# Mutating a nanobody against ferrous iron transport protein A

The target is ferrous iron transport protein A from Actinomycetes: MVVLRDCPPGADMTLRAVVAGGRERLRLVELGFVPGARIRVVGRHGASGLVVAVEDTRVALNARTGAALVVEPRP

The starting nanobody is: QVQLVESGGGLVQAGGSLRLSCTASGRTFIISGIAWFRQAPGKERDRVSAIYWAGGKIWYHDSVKGRFTISRDNAKNTVYLQMNSLKPEDTAVYYCAAATDVLADEPEDYDYWGQGTQVTVSS

Here is the predicted structure of the unmutated complex.
């Protein structure tokens, strides 16, 4: 398992865990970041930032937020 | 990467209204949300209102709830701040700022800033 921050553009991932505090976790869950969700890495911004698609919604993440999302490759 | 341009500031009497605009250009696809901040002389920069792209979530500081309304025109890459029932205490330079992270909250979470627009509310 890896963190979403480290996934390359084009990666097609399944979310396994959200490692974040209570309020931050709730904000991520509201956006569709729940275990089992499909996440596709659309692109990067800056040195370590990401743009991802979750349930057809594009979301920009910085490195810290991307490191809070534990993922694995889809079959 | 992203440029933000504010407009709509000016001088207004107490009780009056102003509408601020913030237009984004450049790599706007990396923006997760836009917030309005204000800074009065000798004070720290405070967040007034924010609007987030995903989920459409909106936030207001308690001091402006019921008086200020934030909105977004996606087609124009523009965020508006409608300011009604203005008070002398609202006098400040207003900045729009863009975050590239869905969890942005504090000023240091905002990566791109406009140059600011002066709002002066006379008594």
């Amino acid at each position: 398992m890896v963190v979403l921050r480290d996934c390359p553009p084009g990666a097609d991932m399944t979310l396994r865990a959200v490692v974040a505090g209570g309020r931050e976790r709730l904000r991520l869950v509201e956006l569709g970041f729940v275990p089992g969700a499909r996440i596709r890495v659309v692109g990067r911004h800056g040195a370590s930032g990401l743009v991802v698609a979750v349930e057809d919604t594009r979301v920009a993440l910085n490195a810290r937020t991307g490191a809070a999302l534990v993922v694995e490759p889809r079959p | 990467q992203v440029q933000l341009v504010e407009s709509g500031g000016g001088l207004v009497q107490a009780g009056g209204s102003l509408r601020l605009s913030c237009t984004a250009s450049g790599r706007t696809f990396i923006i997760s949300g836009i917030a309005w901040f204000r800074q009065a002389p000798g004070k720290e920069r405070d967040r007034v209102s924010a609007i987030y792209w995903a989920g459409g979530k909106i936030w207001y500081h308690d001091s402006v709830k019921g008086r200020f309304t934030i909105s977004r025109d996606n087609a124009k890459n523009t965020v508006y701040l409608q300011m009604n029932s203005l008070k002398p205490e609202d006098t400040a330079v207003y900045y729009c700022a863009a975050a590239t992270d869905v969890l942005a909250d504090e000023p240091e979470d905002y990566d791109y800033w406009g140059q600011g627009t002066q709002v002066t509310v006379s008594s």

Every structure and binding outcome described here comes from computation rather than experiment. Residues are numbered sequentially along each chain, not by an antibody scheme.

The site combines a helix, which carries target residues E24, R27, L28, E30 and L31, with strands that carry H45 and the stretch from T57 to L61. Target N62 and T65 follow that stretch. The nanobody's CDR1 loop meets the strands, CDR2 lies near the end of the helix, and CDR3 touches both. Each candidate is made from the working design, the best so far, and is compared with it.

## A54Q

Binder A54, in CDR2, only grazes target L31, T57 and V59. With glutamine in its place, predicted binding is about the same, and the working design keeps alanine.

Q54 rests against all three residues and hydrogen-bonds to the backbone of target R58. The cost of ordering and partly burying a flexible polar side chain may cancel what these contacts offer.

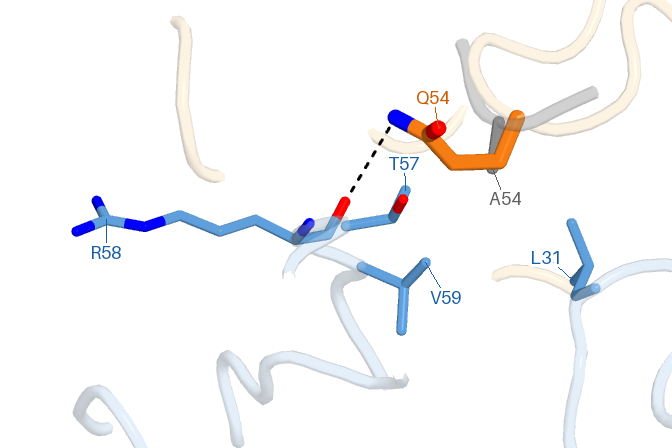
A54Q beside target L31, T57, R58 and V59, with the old side chain gray, the new one orange and target residues blue. These views use one predicted model apiece and draw its polar contacts as dashes; the text goes by what most predictions agree on, which may be fewer bonds.

## G55R and A104P

Binder G55 in CDR2 lightly touches target L31, and A104 in CDR3 has similarly faint contact with target R27. Replacing them with arginine and proline gives a candidate expected to be a much weaker binder, which is set aside.

It has no reliable modelled position on the target, so its contacts cannot be read. Proline may restrict the CDR3 backbone unfavorably, but this pair does not separate the two effects.

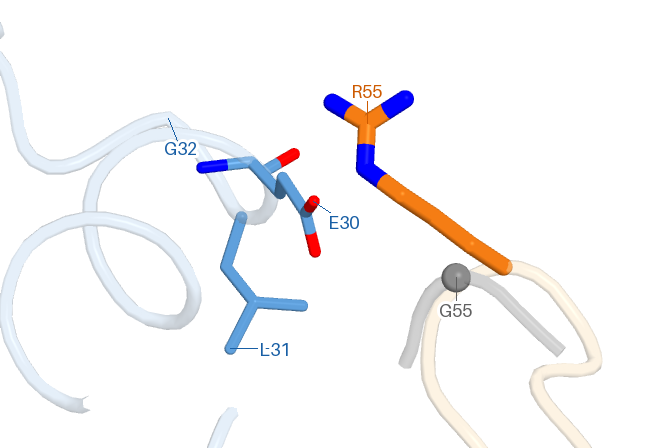
G55R laid onto the earlier design's pose, near target E30, L31 and G32.

## D101N, L103N and D105N

Three CDR3 residues become asparagine. D101 lies against target L61 and N62 and hydrogen-bonds to the N62 backbone and T65. L103 nestles among target E24, R27, L28 and T65, while D105 forms a salt bridge with target R23.

Predicted binding is far weaker, and the mutations are dropped. No dependable pose emerges, though losing two charges and a hydrophobic contact at once is a plausible cause.

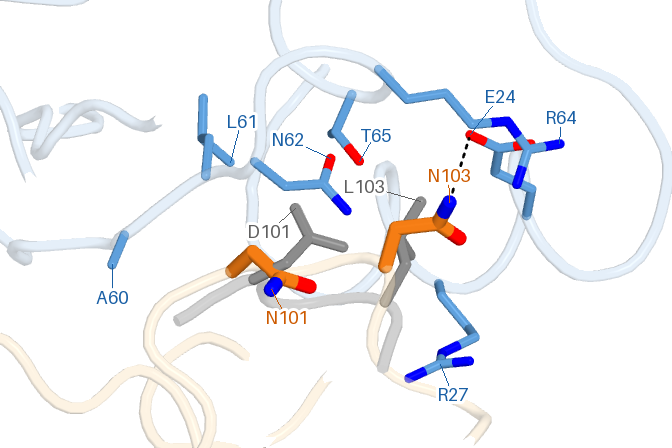
L103N and D101N with nearby target residues, including E24, R27, N62 and T65.

## L103M

Methionine alone replaces binder L103, which sits between target T65 and the helix residues E24, R27 and L28. The mutation is predicted to impair binding, so leucine stays.

The candidate's placement is uncertain. Since both side chains are hydrophobic, the result suggests that shape matters here, with branched leucine fitting better than a longer, more flexible chain.

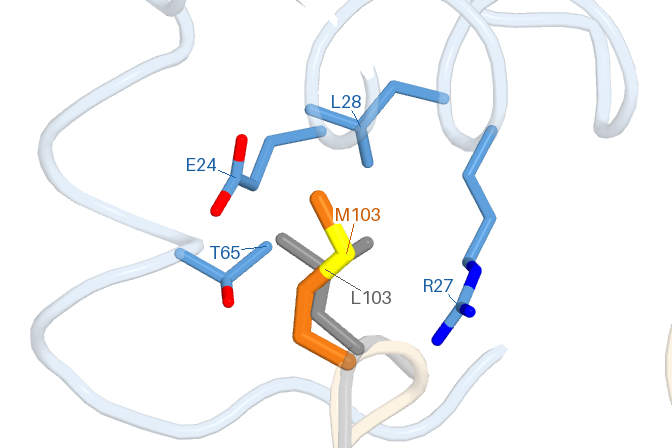
L103M among target E24, R27, L28 and T65.

## S32P, Y52R and G55L

Binder S32 in CDR1 hydrogen-bonds to the backbone of target A60. In CDR2, Y52 skims target R27 and G55 skims L31. With proline, arginine and leucine at these positions, predicted binding is much weaker, and the working design is unchanged.

The complex cannot be modelled with confidence. Proline lacks serine's hydroxyl, and R52 might be repelled by target R27, but no single mutation can be blamed.

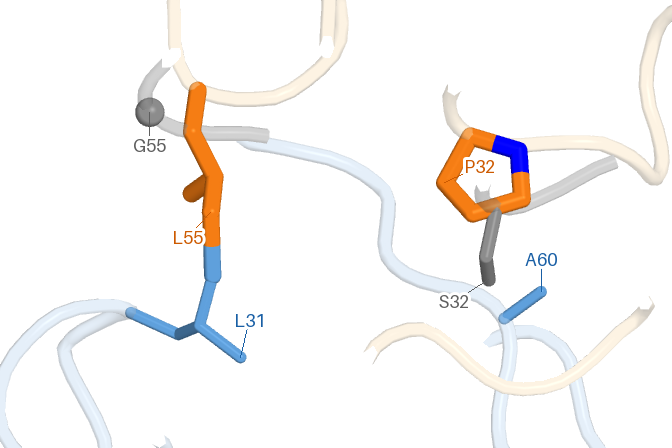
G55L and S32P with target L31 and A60.

## A54S, G55R and T100Q

In CDR2, A54 has only marginal contact with target L31, T57 and V59, as G55 does with L31. In CDR3, T100 leans on target H45 and makes a backbone hydrogen bond to it. The candidate with serine, arginine and glutamine here is expected to be a much stronger binder and becomes the working design.

S54 hydrogen-bonds to the target L31 backbone and contacts L31 and T57. R55 lies along target L31 and G32, hydrogen-bonds to the V29 and E30 backbones, and forms a salt bridge with target E55. Q100 keeps threonine's contacts and adds a side-chain hydrogen bond to H45. Elsewhere, binder Y52 and K57 settle against L31 and the A104 backbone bonds to R27, while D101 loses its packing against L61.

Arginine plausibly suits the end of a helix, where exposed carbonyls can accept its hydrogen bonds, although the gain belongs to the three mutations together. Its presence here also points to A104P as the likelier problem in the earlier pair.

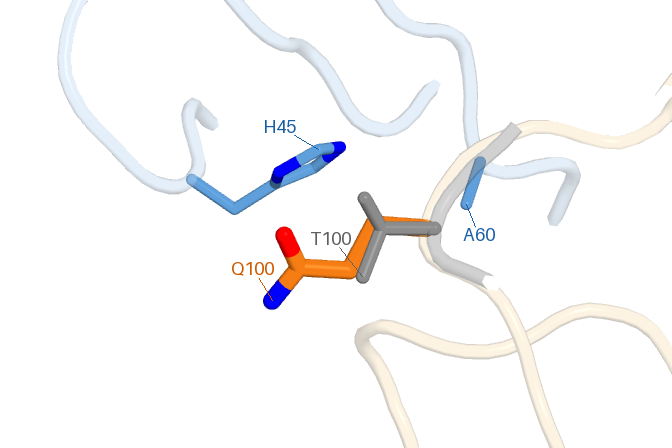
T100Q beside target H45 and A60.

## I30L

Binder I30, in CDR1, now sits at the edge of contact with target H45, V51 and A60. Changing it to leucine is predicted to improve binding, and the mutation is carried forward.

L30 packs against H45, although binder S54 loses its hydrogen bond to the target L31 backbone. Moving the branch one carbon outward probably lets a side chain of the same size meet the histidine ring more closely.

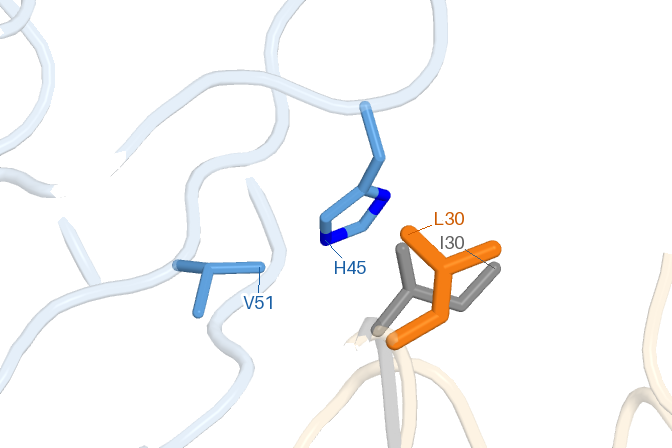
I30L near target H45 and V51.

## S32N

Asparagine replaces binder S32, the hydrogen-bond partner of the target A60 backbone. This candidate is expected to be a far weaker binder and is not kept.

N32 still bonds to A60 and also presses against it, while binder R55 loses its bond to the target V29 backbone. These contacts hardly explain so large a drop. The bigger side chain may crowd the strand and shift the nanobody.

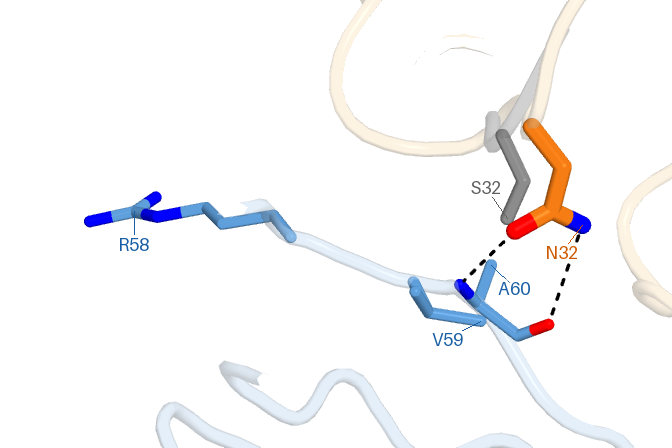
S32N alongside target R58, V59 and A60.

## Y52E

The ring of binder Y52 rests on target L31. With glutamate in its place, predicted binding is much weaker, so tyrosine remains.

E52 scarcely reaches L31. Binder S54 also loses its packing there, and S32 loses its bond to target A60. New hydrogen bonds involving backbone atoms appear at binder R55, Q100 and V102, and binder R47 no longer sits near the like-charged target R27, but these changes evidently do not compensate. A carboxylate is probably a poor cover for a hydrophobic leucine.

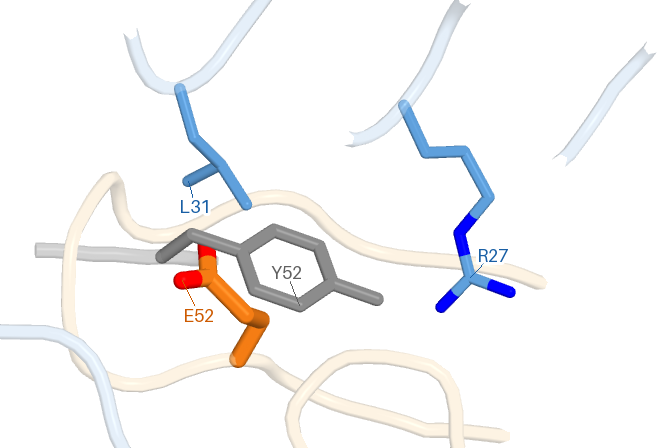
Y52E with target R27 and L31.

## Y52P and V102L

Proline replaces binder Y52, which covers target L31. Leucine replaces V102 in CDR3, which contacts target L31 and V59 and shares a backbone-to-backbone hydrogen bond with A60. Together they are predicted to impair binding greatly, and neither is retained.

There is no trustworthy pose to inspect. Removing the aromatic ring, overfilling valine's space, or both could disturb the packing around L31.

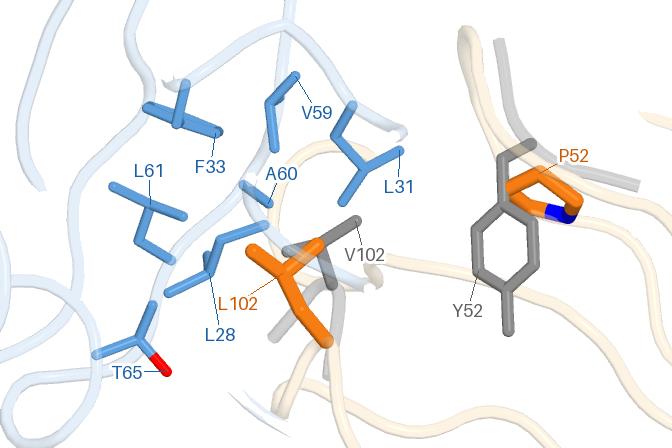
V102L and Y52P with target residues including L28, L31, V59, A60 and L61.

## Y52W and S54A

Binder Y52 and S54 both lie against target L31. One becomes tryptophan and the other returns to its original alanine. Predicted binding is stronger, and the working design takes both mutations.

W52 and A54 each maintain contact with L31, and binder V102 gains packing against target L61. A broader ring and a nonpolar neighbor may suit this hydrophobic patch better, though their separate contributions are unknown.

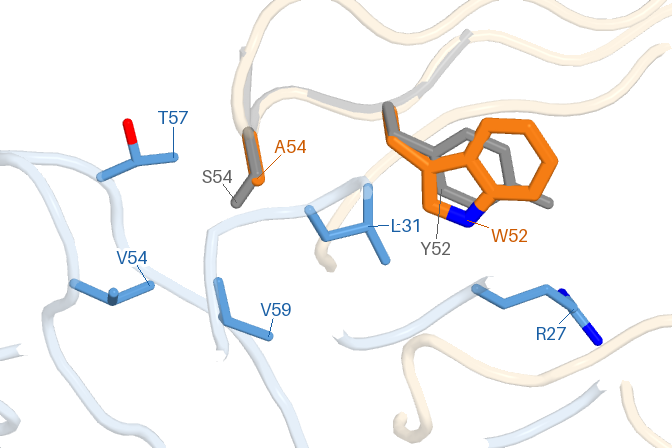
S54A and Y52W with target R27, L31, V54, T57 and V59.

## S32N and L103F

Binder S32 bonds to the target A60 backbone. L103 contacts target E24, R27, L28 and T65, with its own backbone bonded to R27. Substituting asparagine and phenylalanine yields what is expected to be a much weaker binder, and the candidate is discarded.

Its binding geometry is unresolved. S32N was already strongly unfavorable alone, so this says little about whether phenylalanine fits.

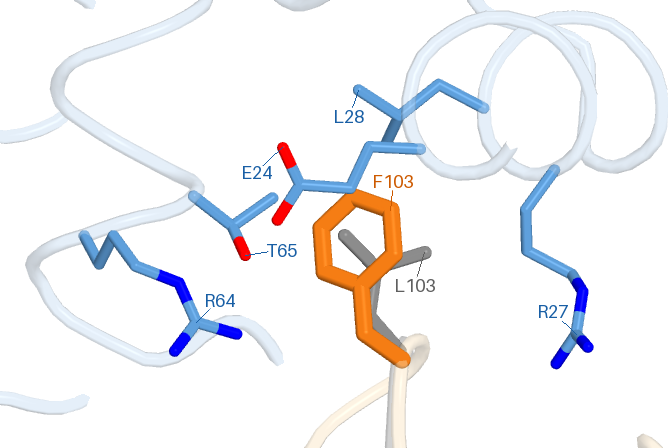
L103F among target E24, R27, L28, R64 and T65.

## S32G

Glycine removes the side chain of binder S32, which hydrogen-bonds to the target A60 backbone. The change is predicted to impair binding severely, and serine is kept.

No convincing pose is found. Glycine gives up the hydroxyl and may loosen CDR1. Taken with S32N, this suggests that the position needs both small size and a hydrogen-bonding group.

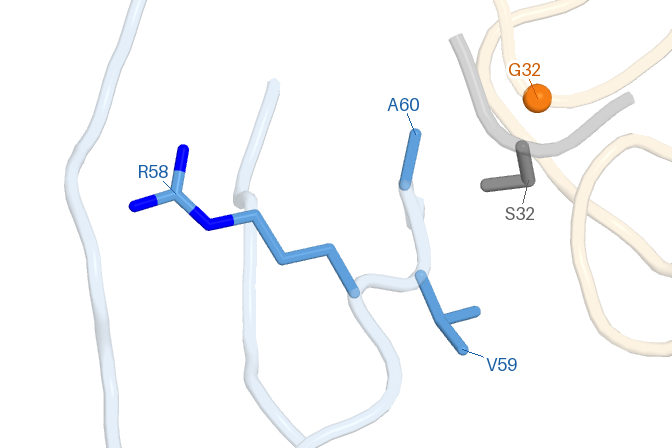
S32G next to target R58, V59 and A60.

## L30K and R55H

Lysine replaces binder L30, which leans on target H45. Histidine replaces R55, which bonds to the target V29 backbone, lies over L31 and G32, and pairs with target E55. Predicted binding is far weaker, leaving the working design as it is.

The new contacts cannot be assigned reliably. Histidine is shorter than arginine and mostly neutral, so it may not sustain the salt bridge, while lysine brings charge to a packing position. Either could contribute.

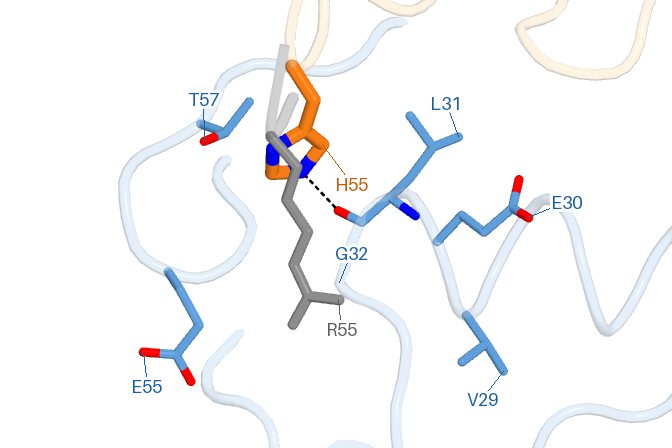
R55H near target V29, E30, L31, G32, E55 and T57.

## R55A and Q100T

Binder R55, which links the end of the target helix to target E55, is cut back to alanine. Q100, which touches and hydrogen-bonds to target H45, reverts to threonine. The result is expected to be a much weaker binder and is not adopted.

A55 retains only the contact with L31, and T100 merely brushes H45 and target A60 to N62. Binder V102 gains contact with target F33 but loses its backbone bond to A60. The lost polar interactions probably account for the decline, though positions 55 and 100 again change together.

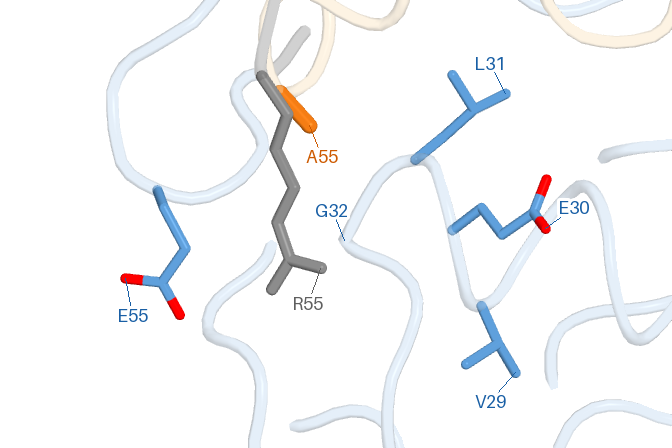
R55A with target V29, E30, L31, G32 and E55.

## S32N, D101L and D105T

Binder S32 bonds to the target A60 backbone, D101 bonds to the N62 backbone and T65, and D105 now only grazes target R27. Introducing asparagine, leucine and threonine is predicted to impair binding sharply, so all three are dropped.

The model gives no firm placement. Leucine cannot make aspartate's side-chain hydrogen bonds, but S32N could explain the loss by itself.

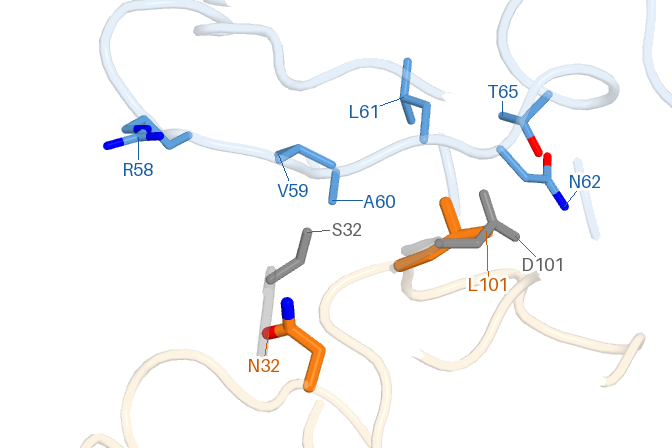
D101L and S32N with target R58 through N62 and T65.

## F29M and V102P

Binder F29, in CDR1, makes glancing contact with target V51 and R58. V102 sits against target L31, V59 and L61 and pairs its backbone with A60. With methionine and proline here, predicted binding is much weaker, and neither mutation goes forward.

The pose is too uncertain to interpret. Proline lacks a backbone NH and constrains the loop, so it may disrupt the pairing with A60, although an effect of F29M cannot be excluded.

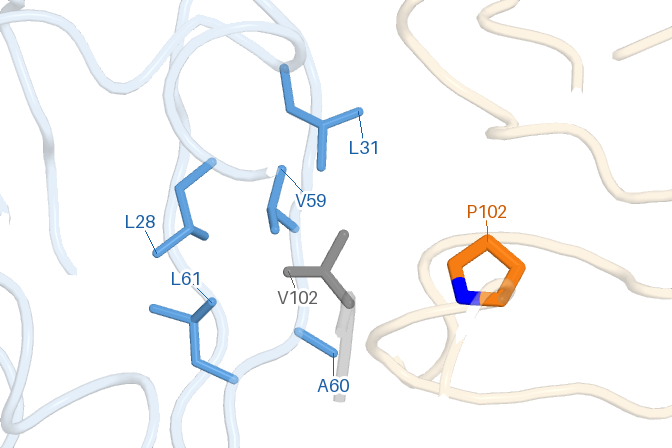
V102P laid onto the earlier design's pose, with target L28, L31, V59, A60 and L61.

## A54Y and R55I

Tyrosine replaces binder A54, which touches target L31. Isoleucine replaces R55, which engages target V29, L31, G32 and E55. This candidate is expected to be a far weaker binder, and the working design stands.

No well-defined complex is predicted. Isoleucine can supply neither arginine's salt bridge nor its side-chain hydrogen bond, and tyrosine may be too bulky beside L31.

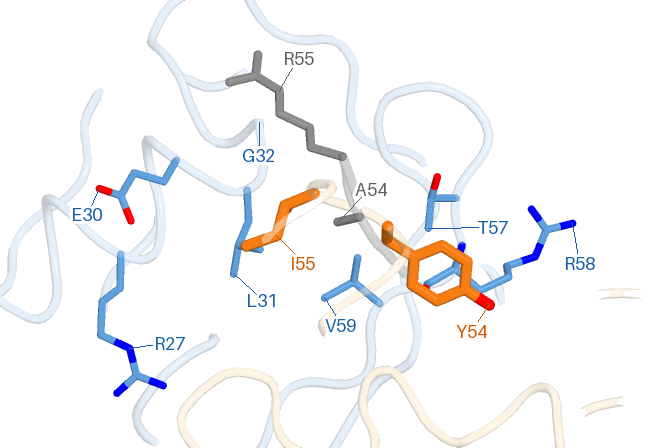
R55I and A54Y laid onto the earlier design's pose, near target residues including E30, L31, G32 and T57.

## The final design

The best design overall is: QVQLVESGGGLVQAGGSLRLSCTASGRTFLISGIAWFRQAPGKERDRVSAIWWARGKIWYHDSVKGRFTISRDNAKNTVYLQMNSLKPEDTAVYYCAAAQDVLADEPEDYDYWGQGTQVTVSS

It carries I30L, Y52W, G55R and T100Q, with position 54 back at alanine. Its interface is modelled with confidence, and it is expected to be a much stronger binder than the starting nanobody.

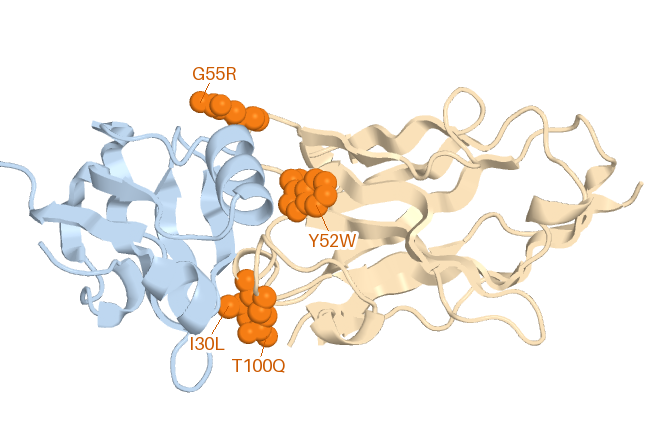
The whole final complex, with the target pale blue, the binder pale orange and side chains that differ from the start as orange spheres.

## What this target wants from a binder

The predictions favor nonpolar cover around target L31, supplied by an aromatic ring at binder position 52, alanine at 54 and valine at 102. They also favor leucine at 30, against target H45, and at 103, against the helix. At both leucine positions, even a similar hydrophobic side chain fares less well.

Around this packing, the favored design places polar groups that match the target. Binder S32 bonds to the A60 backbone, R55 reaches the helix end and target E55, and Q100 bonds to H45. Binder D101 meets N62 and T65, and K57 pairs with E30. Support for R55, Q100, D101 and V102 comes only from combined mutations, and K57 is never varied.

The predictions argue most directly against glycine or asparagine at 32, glutamate at 52 and methionine at 103. Candidates that replace R55 or put proline in a binding loop also fare poorly, though always alongside other changes. Added contacts alone do not ensure stronger predicted binding: the favored side chains fit their own spot while preserving the hydrogen bonds to the target strand.